# Designing a nanobody against a DUF721 domain protein

The target was a DUF721 domain-containing protein from Actinomycetota.

Target sequence: MNANRGPQRIDASLEKLLGNLNAPSVDVLDVIFRAWGSIVGPDLAEHTRPGSIDGDLLTVTADDPTWAAEFRWLEKEVVARLAEATGSDRIHRLHVRVSRGS

Starting nanobody, numbered sequentially along the chain: QVQLVESGGGSVQAGGSLRLSCAASGVTISDFLLGWFRQAPGKQREFVAAIDRSGDDTYYADSVKGRFTITRDNAKNTMYLQMDSLKPEDTAVYYCNAKLLGLGAPTADYWGQGTQVTVSS

All structures here were computed, not measured, so every effect on binding is a prediction.

1. The first round made the change Y59W in the binder's CDR2, where tyrosine had rested on the target's Ala69. Against the target, Y59W made for a better predicted binder and became the baseline. Tryptophan kept Ala69 and also reached Pro65, probably because its broader ring covered more of this nonpolar helical patch.

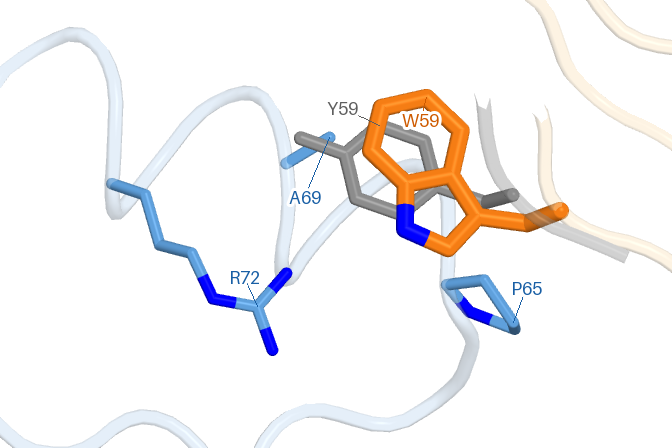
Y59W near the target's Pro65, Ala69 and Arg72, with the old side chain gray, the new one orange and target residues blue. Dashes in these pictures mark polar contacts in a single prediction; the text goes by what most predictions agree on, which may be fewer bonds.

2. Next came A50F in CDR2 and G102R in CDR3, whose original residues had grazed the target's Thr66 and Leu74, respectively. Owing to the pair, the modelled complex weakened sharply, and both were dropped. No reliable pose emerged. Crowding by the ring or a charge beside leucine could have been responsible.

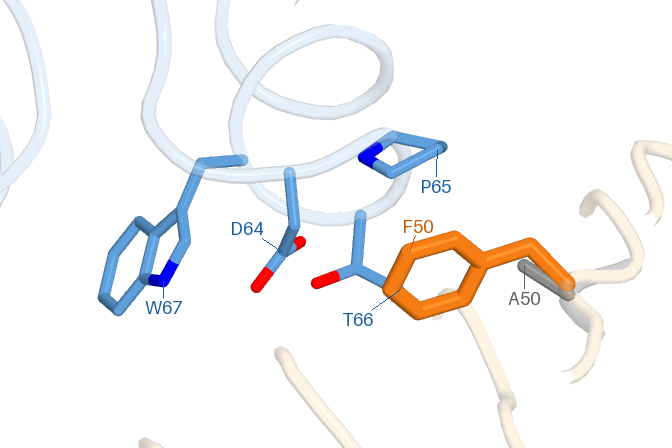
A50F, overlaid on the earlier pose, near the target's Asp64, Pro65, Thr66 and Trp67.

3. L33T altered a CDR1 leucine that had lain against the target's Thr66, Ala69 and Glu70. Predicted binding improved over the baseline, and the change was kept. Threonine gave up Ala69 but held the others and hydrogen-bonded to Glu70. That bond plausibly outweighed the lost packing, which included binder Phe47 on Thr66 and binder Lys99 on Glu70.

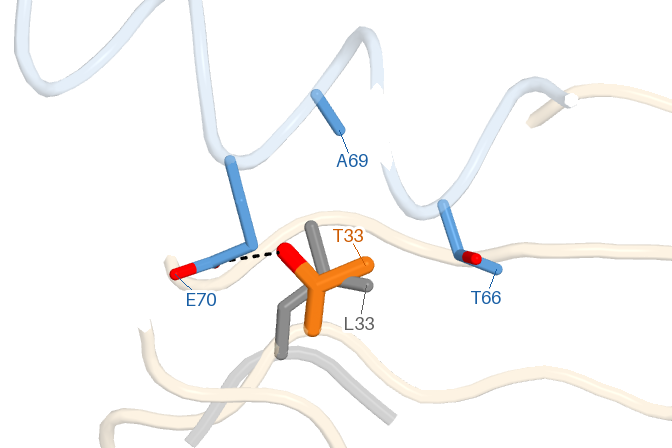
L33T beside the target's Thr66, Ala69 and Glu70.

4. This round combined L34G, L101I and G104F. Binder Leu101 had packed against the target's Leu44, Trp67 and Glu70, with a backbone hydrogen bond to Glu70, while Leu34 skimmed Thr66 and Gly104 skimmed Arg81. The trio made for an essentially unchanged binder in the model and was not kept. Ile101 preserved leucine's contacts, and Phe104 spread over the target's Ser38, Gly41, Pro42 and Arg81 without a net gain.

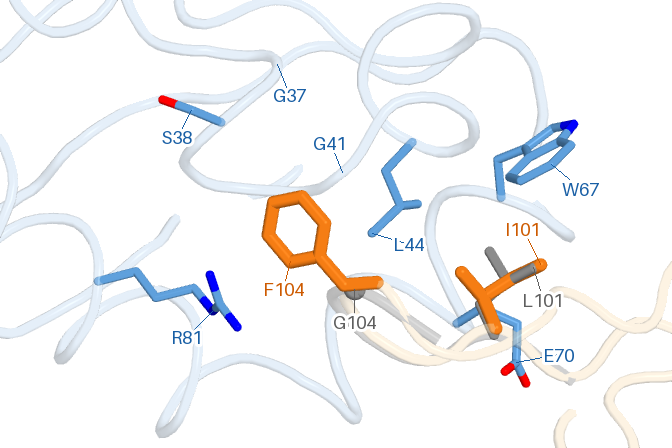
L101I and G104F with the target's Ser38, Gly41, Leu44, Trp67, Glu70 and Arg81.

5. D52E, S54K and K99Q came together. In CDR2, Asp52 had brushed the target's Ala69 and Trp73, and Ser54 only Trp73. In CDR3, Lys99 had hydrogen-bonded to the target's Thr66 and packed against it and Trp67. With these changes, the predicted complex weakened greatly, and the baseline stood. The pose was uncertain; losing lysine's contacts was one possible cause.

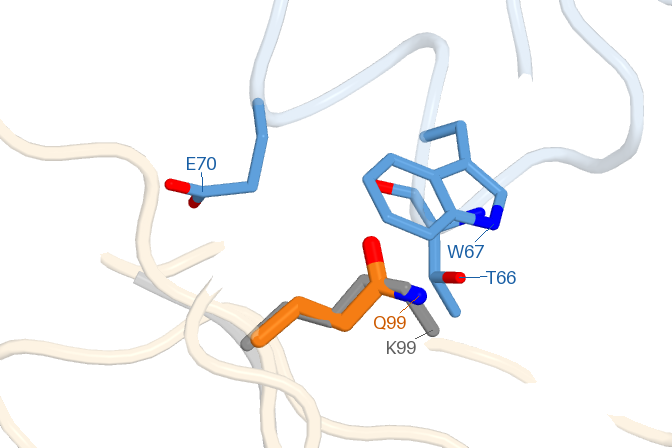
K99Q, overlaid on the earlier pose, near the target's Thr66, Trp67 and Glu70.

6. D52L was tried alone, replacing the aspartate at the edge of the target's Ala69 and Trp73. Predicted binding fell far below the baseline, and it was discarded. Leucine settled on Ala69 and binder Ser54 met Trp73, while binder Trp59 left Ala69 for the target's Val98. That shift suggested aspartate had helped position CDR2.

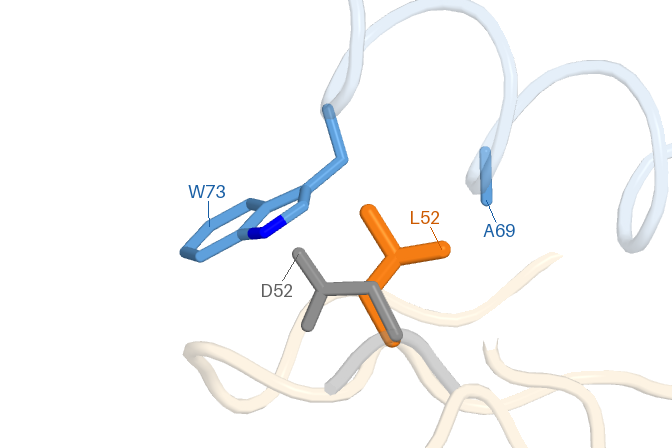
D52L beside the target's Ala69 and Trp73.

7. G102F and T107S both fell in CDR3. Gly102 had hardly met the target's Leu74, while Thr107 had packed against and hydrogen-bonded to Asp43. The pair made for a better predicted binder and joined the baseline. Serine kept the hydrogen bond, and phenylalanine found no lasting partner on the target, so the contacts did not explain the gain.

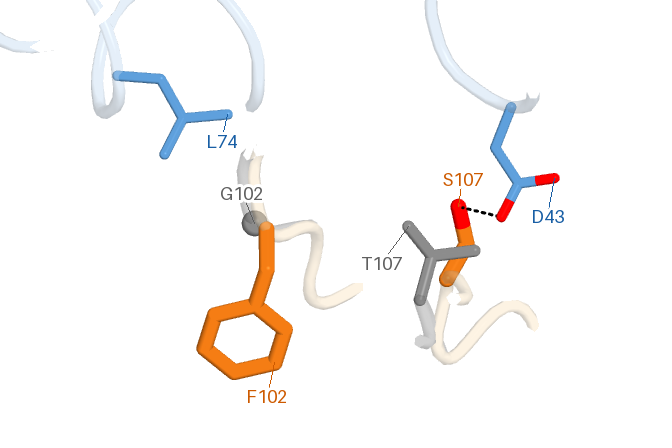
T107S and G102F with the target's Asp43 and Leu74.

8. K99N shortened the binder lysine that lay along the target's Thr66 and Trp67 and hydrogen-bonded to Thr66. Owing to this change, the modelled complex weakened severely, so lysine stayed. No dependable pose was found. Asparagine probably lacked the reach to combine packing with that bond, and it also removed a positive charge near acidic target residues.

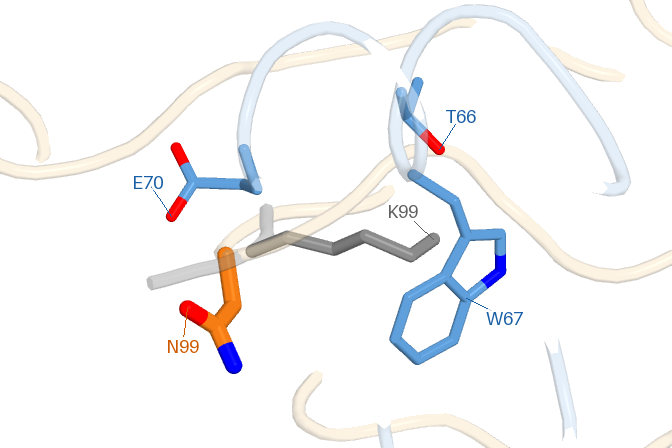
K99N, overlaid on the earlier pose, near the target's Thr66, Trp67 and Glu70.

9. T33Y replaced the binder threonine that touched the target's Thr66 and hydrogen-bonded to Glu70. Predicted binding deteriorated steeply versus the baseline, and the change was rejected. The model gave no trustworthy pose. Tyrosine also carries a hydroxyl, but its ring was probably too large to sit so close to the helix.

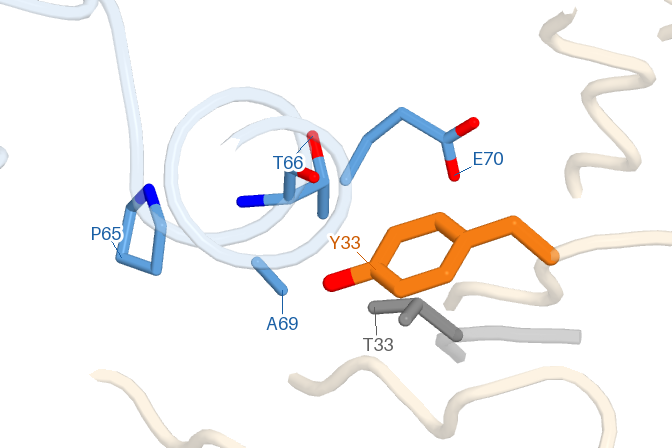
T33Y near the target's Pro65, Thr66, Ala69 and Glu70.

10. T33L returned the starting leucine in place of that same threonine on the target's Thr66 and Glu70. This made for a worse predicted binder, so threonine remained. Leucine packed against Thr66 and Ala69, and binder Phe47 and Lys99 regained their earlier contacts, but the hydrogen bond disappeared. As in round 3, the polar bond seemed worth more than the packing.

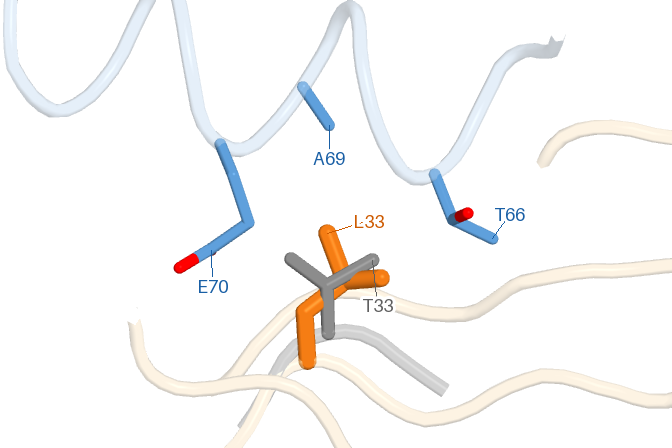
T33L beside the target's Thr66, Ala69 and Glu70.

11. L100Q changed a CDR3 leucine that only grazed the target's Glu70. With it, the predicted complex stayed much as before, and the baseline was retained. Glutamine was equally peripheral, which probably explained the tolerance. Binder Thr33 gained a backbone hydrogen bond to Glu70 without evident benefit.

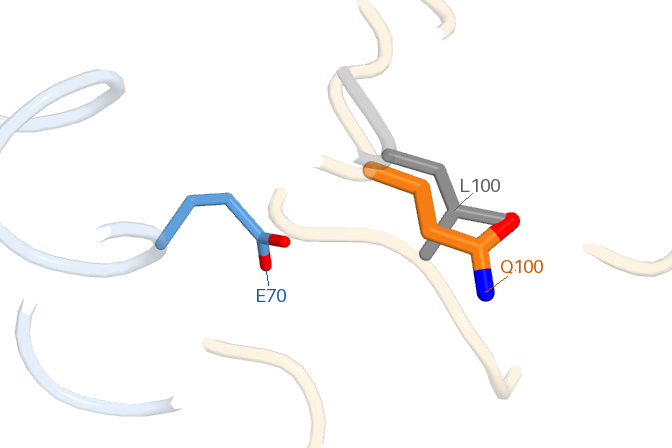
L100Q near the target's Glu70.

12. K99F, L103W and G104S were combined. Binder Lys99 had engaged the target's Thr66 and Trp67. Leu103 had nestled among the target's Val40, Leu74, Glu77, Val78 and Arg81, its backbone hydrogen-bonding to Arg81, while Gly104 skirted Val40, Gly41 and Arg81. Predicted binding dropped far below the baseline, and none was kept. Trp103 added Ile39 and Leu44, Phe99 added Glu70, and Ser104 had no stable contact. The hydrogen bonds from positions 99 and 103 vanished, and wider packing apparently could not compensate.

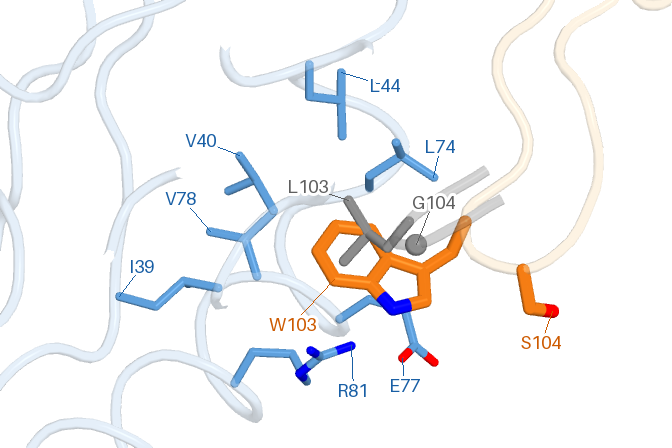
L103W and G104S with the target's Ile39, Val40, Leu44, Leu74, Glu77, Val78 and Arg81.

13. R53Q, K99R and L103I followed. In CDR2, Arg53 had formed a salt bridge with the target's Glu70 and leaned on Trp73; Lys99 and Leu103 sat as in round 12. The set made for a much worse predicted binder and was dropped. Gln53 lost the salt bridge, Arg99 traded the Thr66 hydrogen bond for a salt bridge with the target's Asp64, and Ile103 kept its packing but lost the Arg81 bond. The polar losses were likely causes, though none was isolated.

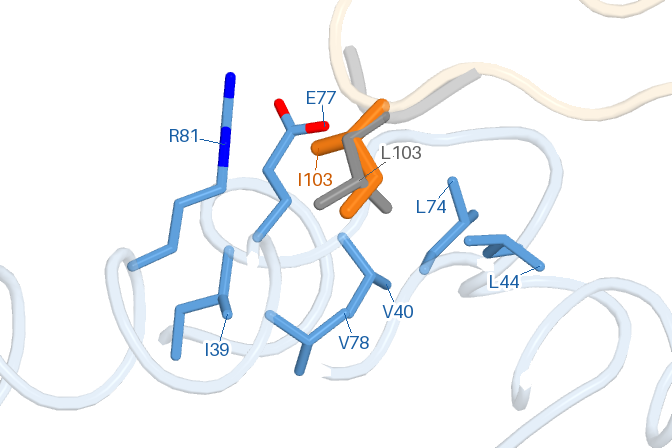
L103I among the target's Ile39, Val40, Leu44, Leu74, Glu77, Val78 and Arg81.

14. D52F and L100Y put rings where binder Asp52 had brushed the target's Ala69 and Trp73, and Leu100 its Glu70. Owing to the pair, the modelled complex weakened greatly, and both were discarded. Tyr100 stayed peripheral. Phe52 took up Ala69 as binder Trp59 lost it, and binder Leu103 lost its Arg81 bond. The echo of round 6 pointed toward position 52.

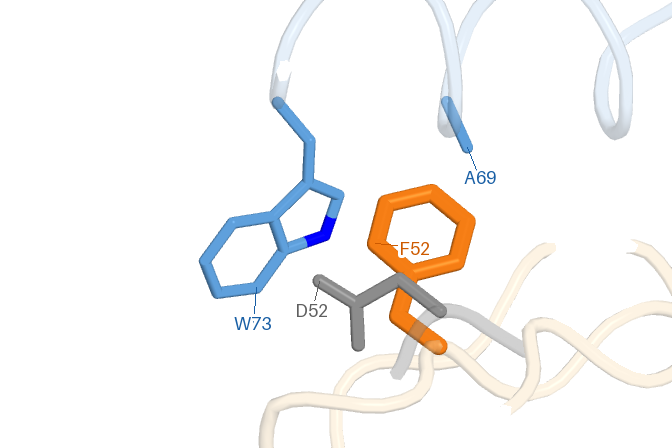
D52F beside the target's Ala69 and Trp73.

15. L101I, L103I and A108Y all lay in CDR3. Leu101 had covered the target's Leu44, Trp67 and Glu70, Leu103 had occupied the patch around Val40 and Leu74, and Ala108 had no consistent partner. Predicted binding improved over the baseline, and all were carried forward. Ile101 added Leu74, Ile103 gained Leu44 while losing Val78 and the Arg81 bond, and Tyr108 made no lasting contact. The isoleucines may have fitted better between the target's helices, but no single change could be credited.

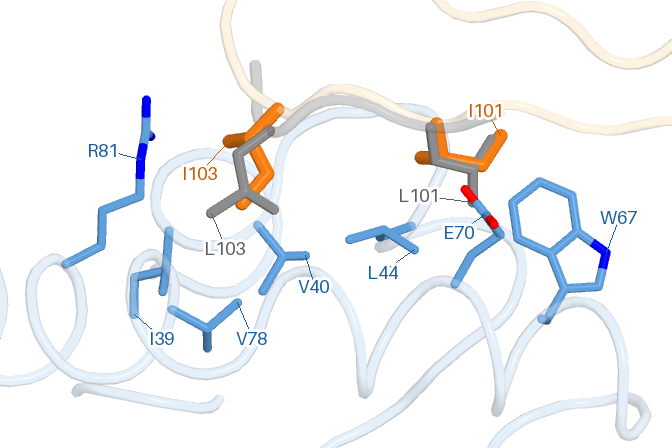
L103I and L101I with the target's Ile39, Val40, Leu44, Trp67, Glu70, Val78 and Arg81.

16. T33S, G35S and I103M came next. Binder Thr33 had engaged the target's Thr66 and Glu70, Gly35 had skimmed Thr66, and Ile103 had packed against Val40, Leu44, Leu74, Glu77 and Arg81. Together they made for a far worse predicted binder and were rejected. Ser33 kept the Glu70 bond but lost Thr66, which binder Ser35 and Phe47 now touched. Met103 added Val78, while binder Ile101 lost Leu74. These small shifts did not clearly explain so large a drop.

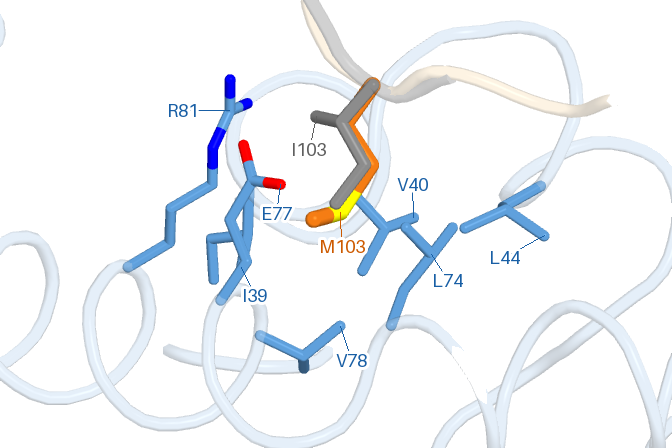
I103M among the target's Ile39, Val40, Leu44, Leu74, Glu77, Val78 and Arg81.

17. L100I revisited the binder leucine at the fringe of the target's Glu70. The predicted complex held about as before, and leucine stayed. Isoleucine hardly met Glu70 either, again suggesting that this side chain contributed little.

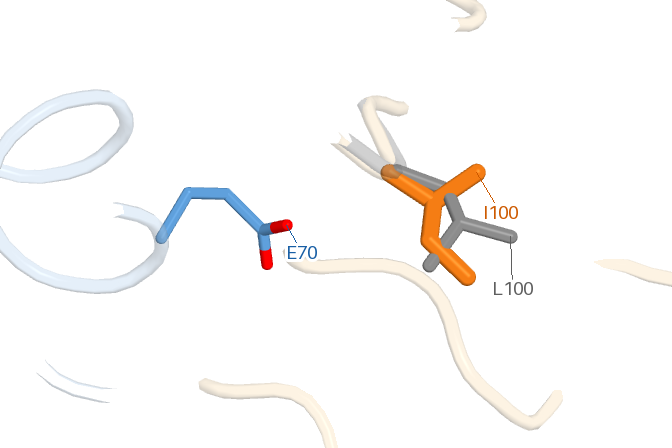
L100I near the target's Glu70.

18. W59Y restored tyrosine where the binder's tryptophan had covered the target's Pro65 and Ala69. Predicted binding held steady versus the baseline, which was kept. Tyrosine touched only Pro65, and binder Ile101 lost Leu74. The advantage of tryptophan in round 1 therefore seemed to depend on the surrounding sequence.

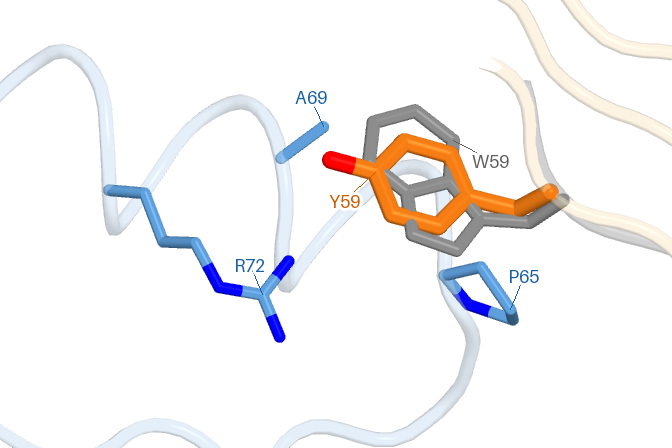
W59Y near the target's Pro65, Ala69 and Arg72.

The best design came from round 15 and carried L33T, Y59W, L101I, G102F, L103I, T107S and A108Y. It was predicted to bind far better than the start, with a confidently modelled interface.

Final sequence: QVQLVESGGGSVQAGGSLRLSCAASGVTISDFTLGWFRQAPGKQREFVAAIDRSGDDTWYADSVKGRFTITRDNAKNTMYLQMDSLKPEDTAVYYCNAKLIFIGAPSYDYWGQGTQVTVSS

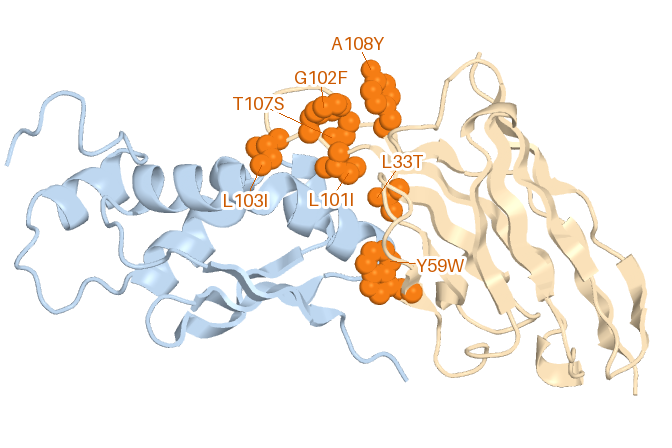
The final complex, with the target pale blue, the binder pale orange and side chains that differ from the start as orange spheres.

The predictions favored polar anchors on the target's helix around Thr66 and Glu70: a small hydrogen-bonding threonine at binder position 33, arginine at 53 for the salt bridge, and lysine at 99. They favored branched aliphatic side chains at binder 101 and 103 for the nonpolar surface of the target's Val40, Leu44, Trp67 and Leu74, and a hydroxyl at 107 for its Asp43. Either tyrosine or tryptophan served at binder 59, and framework Phe37 and Phe47 packed around the target's Asp64, Pro65 and Thr66. Binder position 100 tolerated glutamine or isoleucine.

The predictions argued against bulk at binder position 33, against hydrophobic replacements for Asp52 despite its faint contact, and against replacing Lys99, although only asparagine was tested alone there. They also gave little reason to add packing at the expense of the hydrogen bonds to the target's Thr66 and Glu70.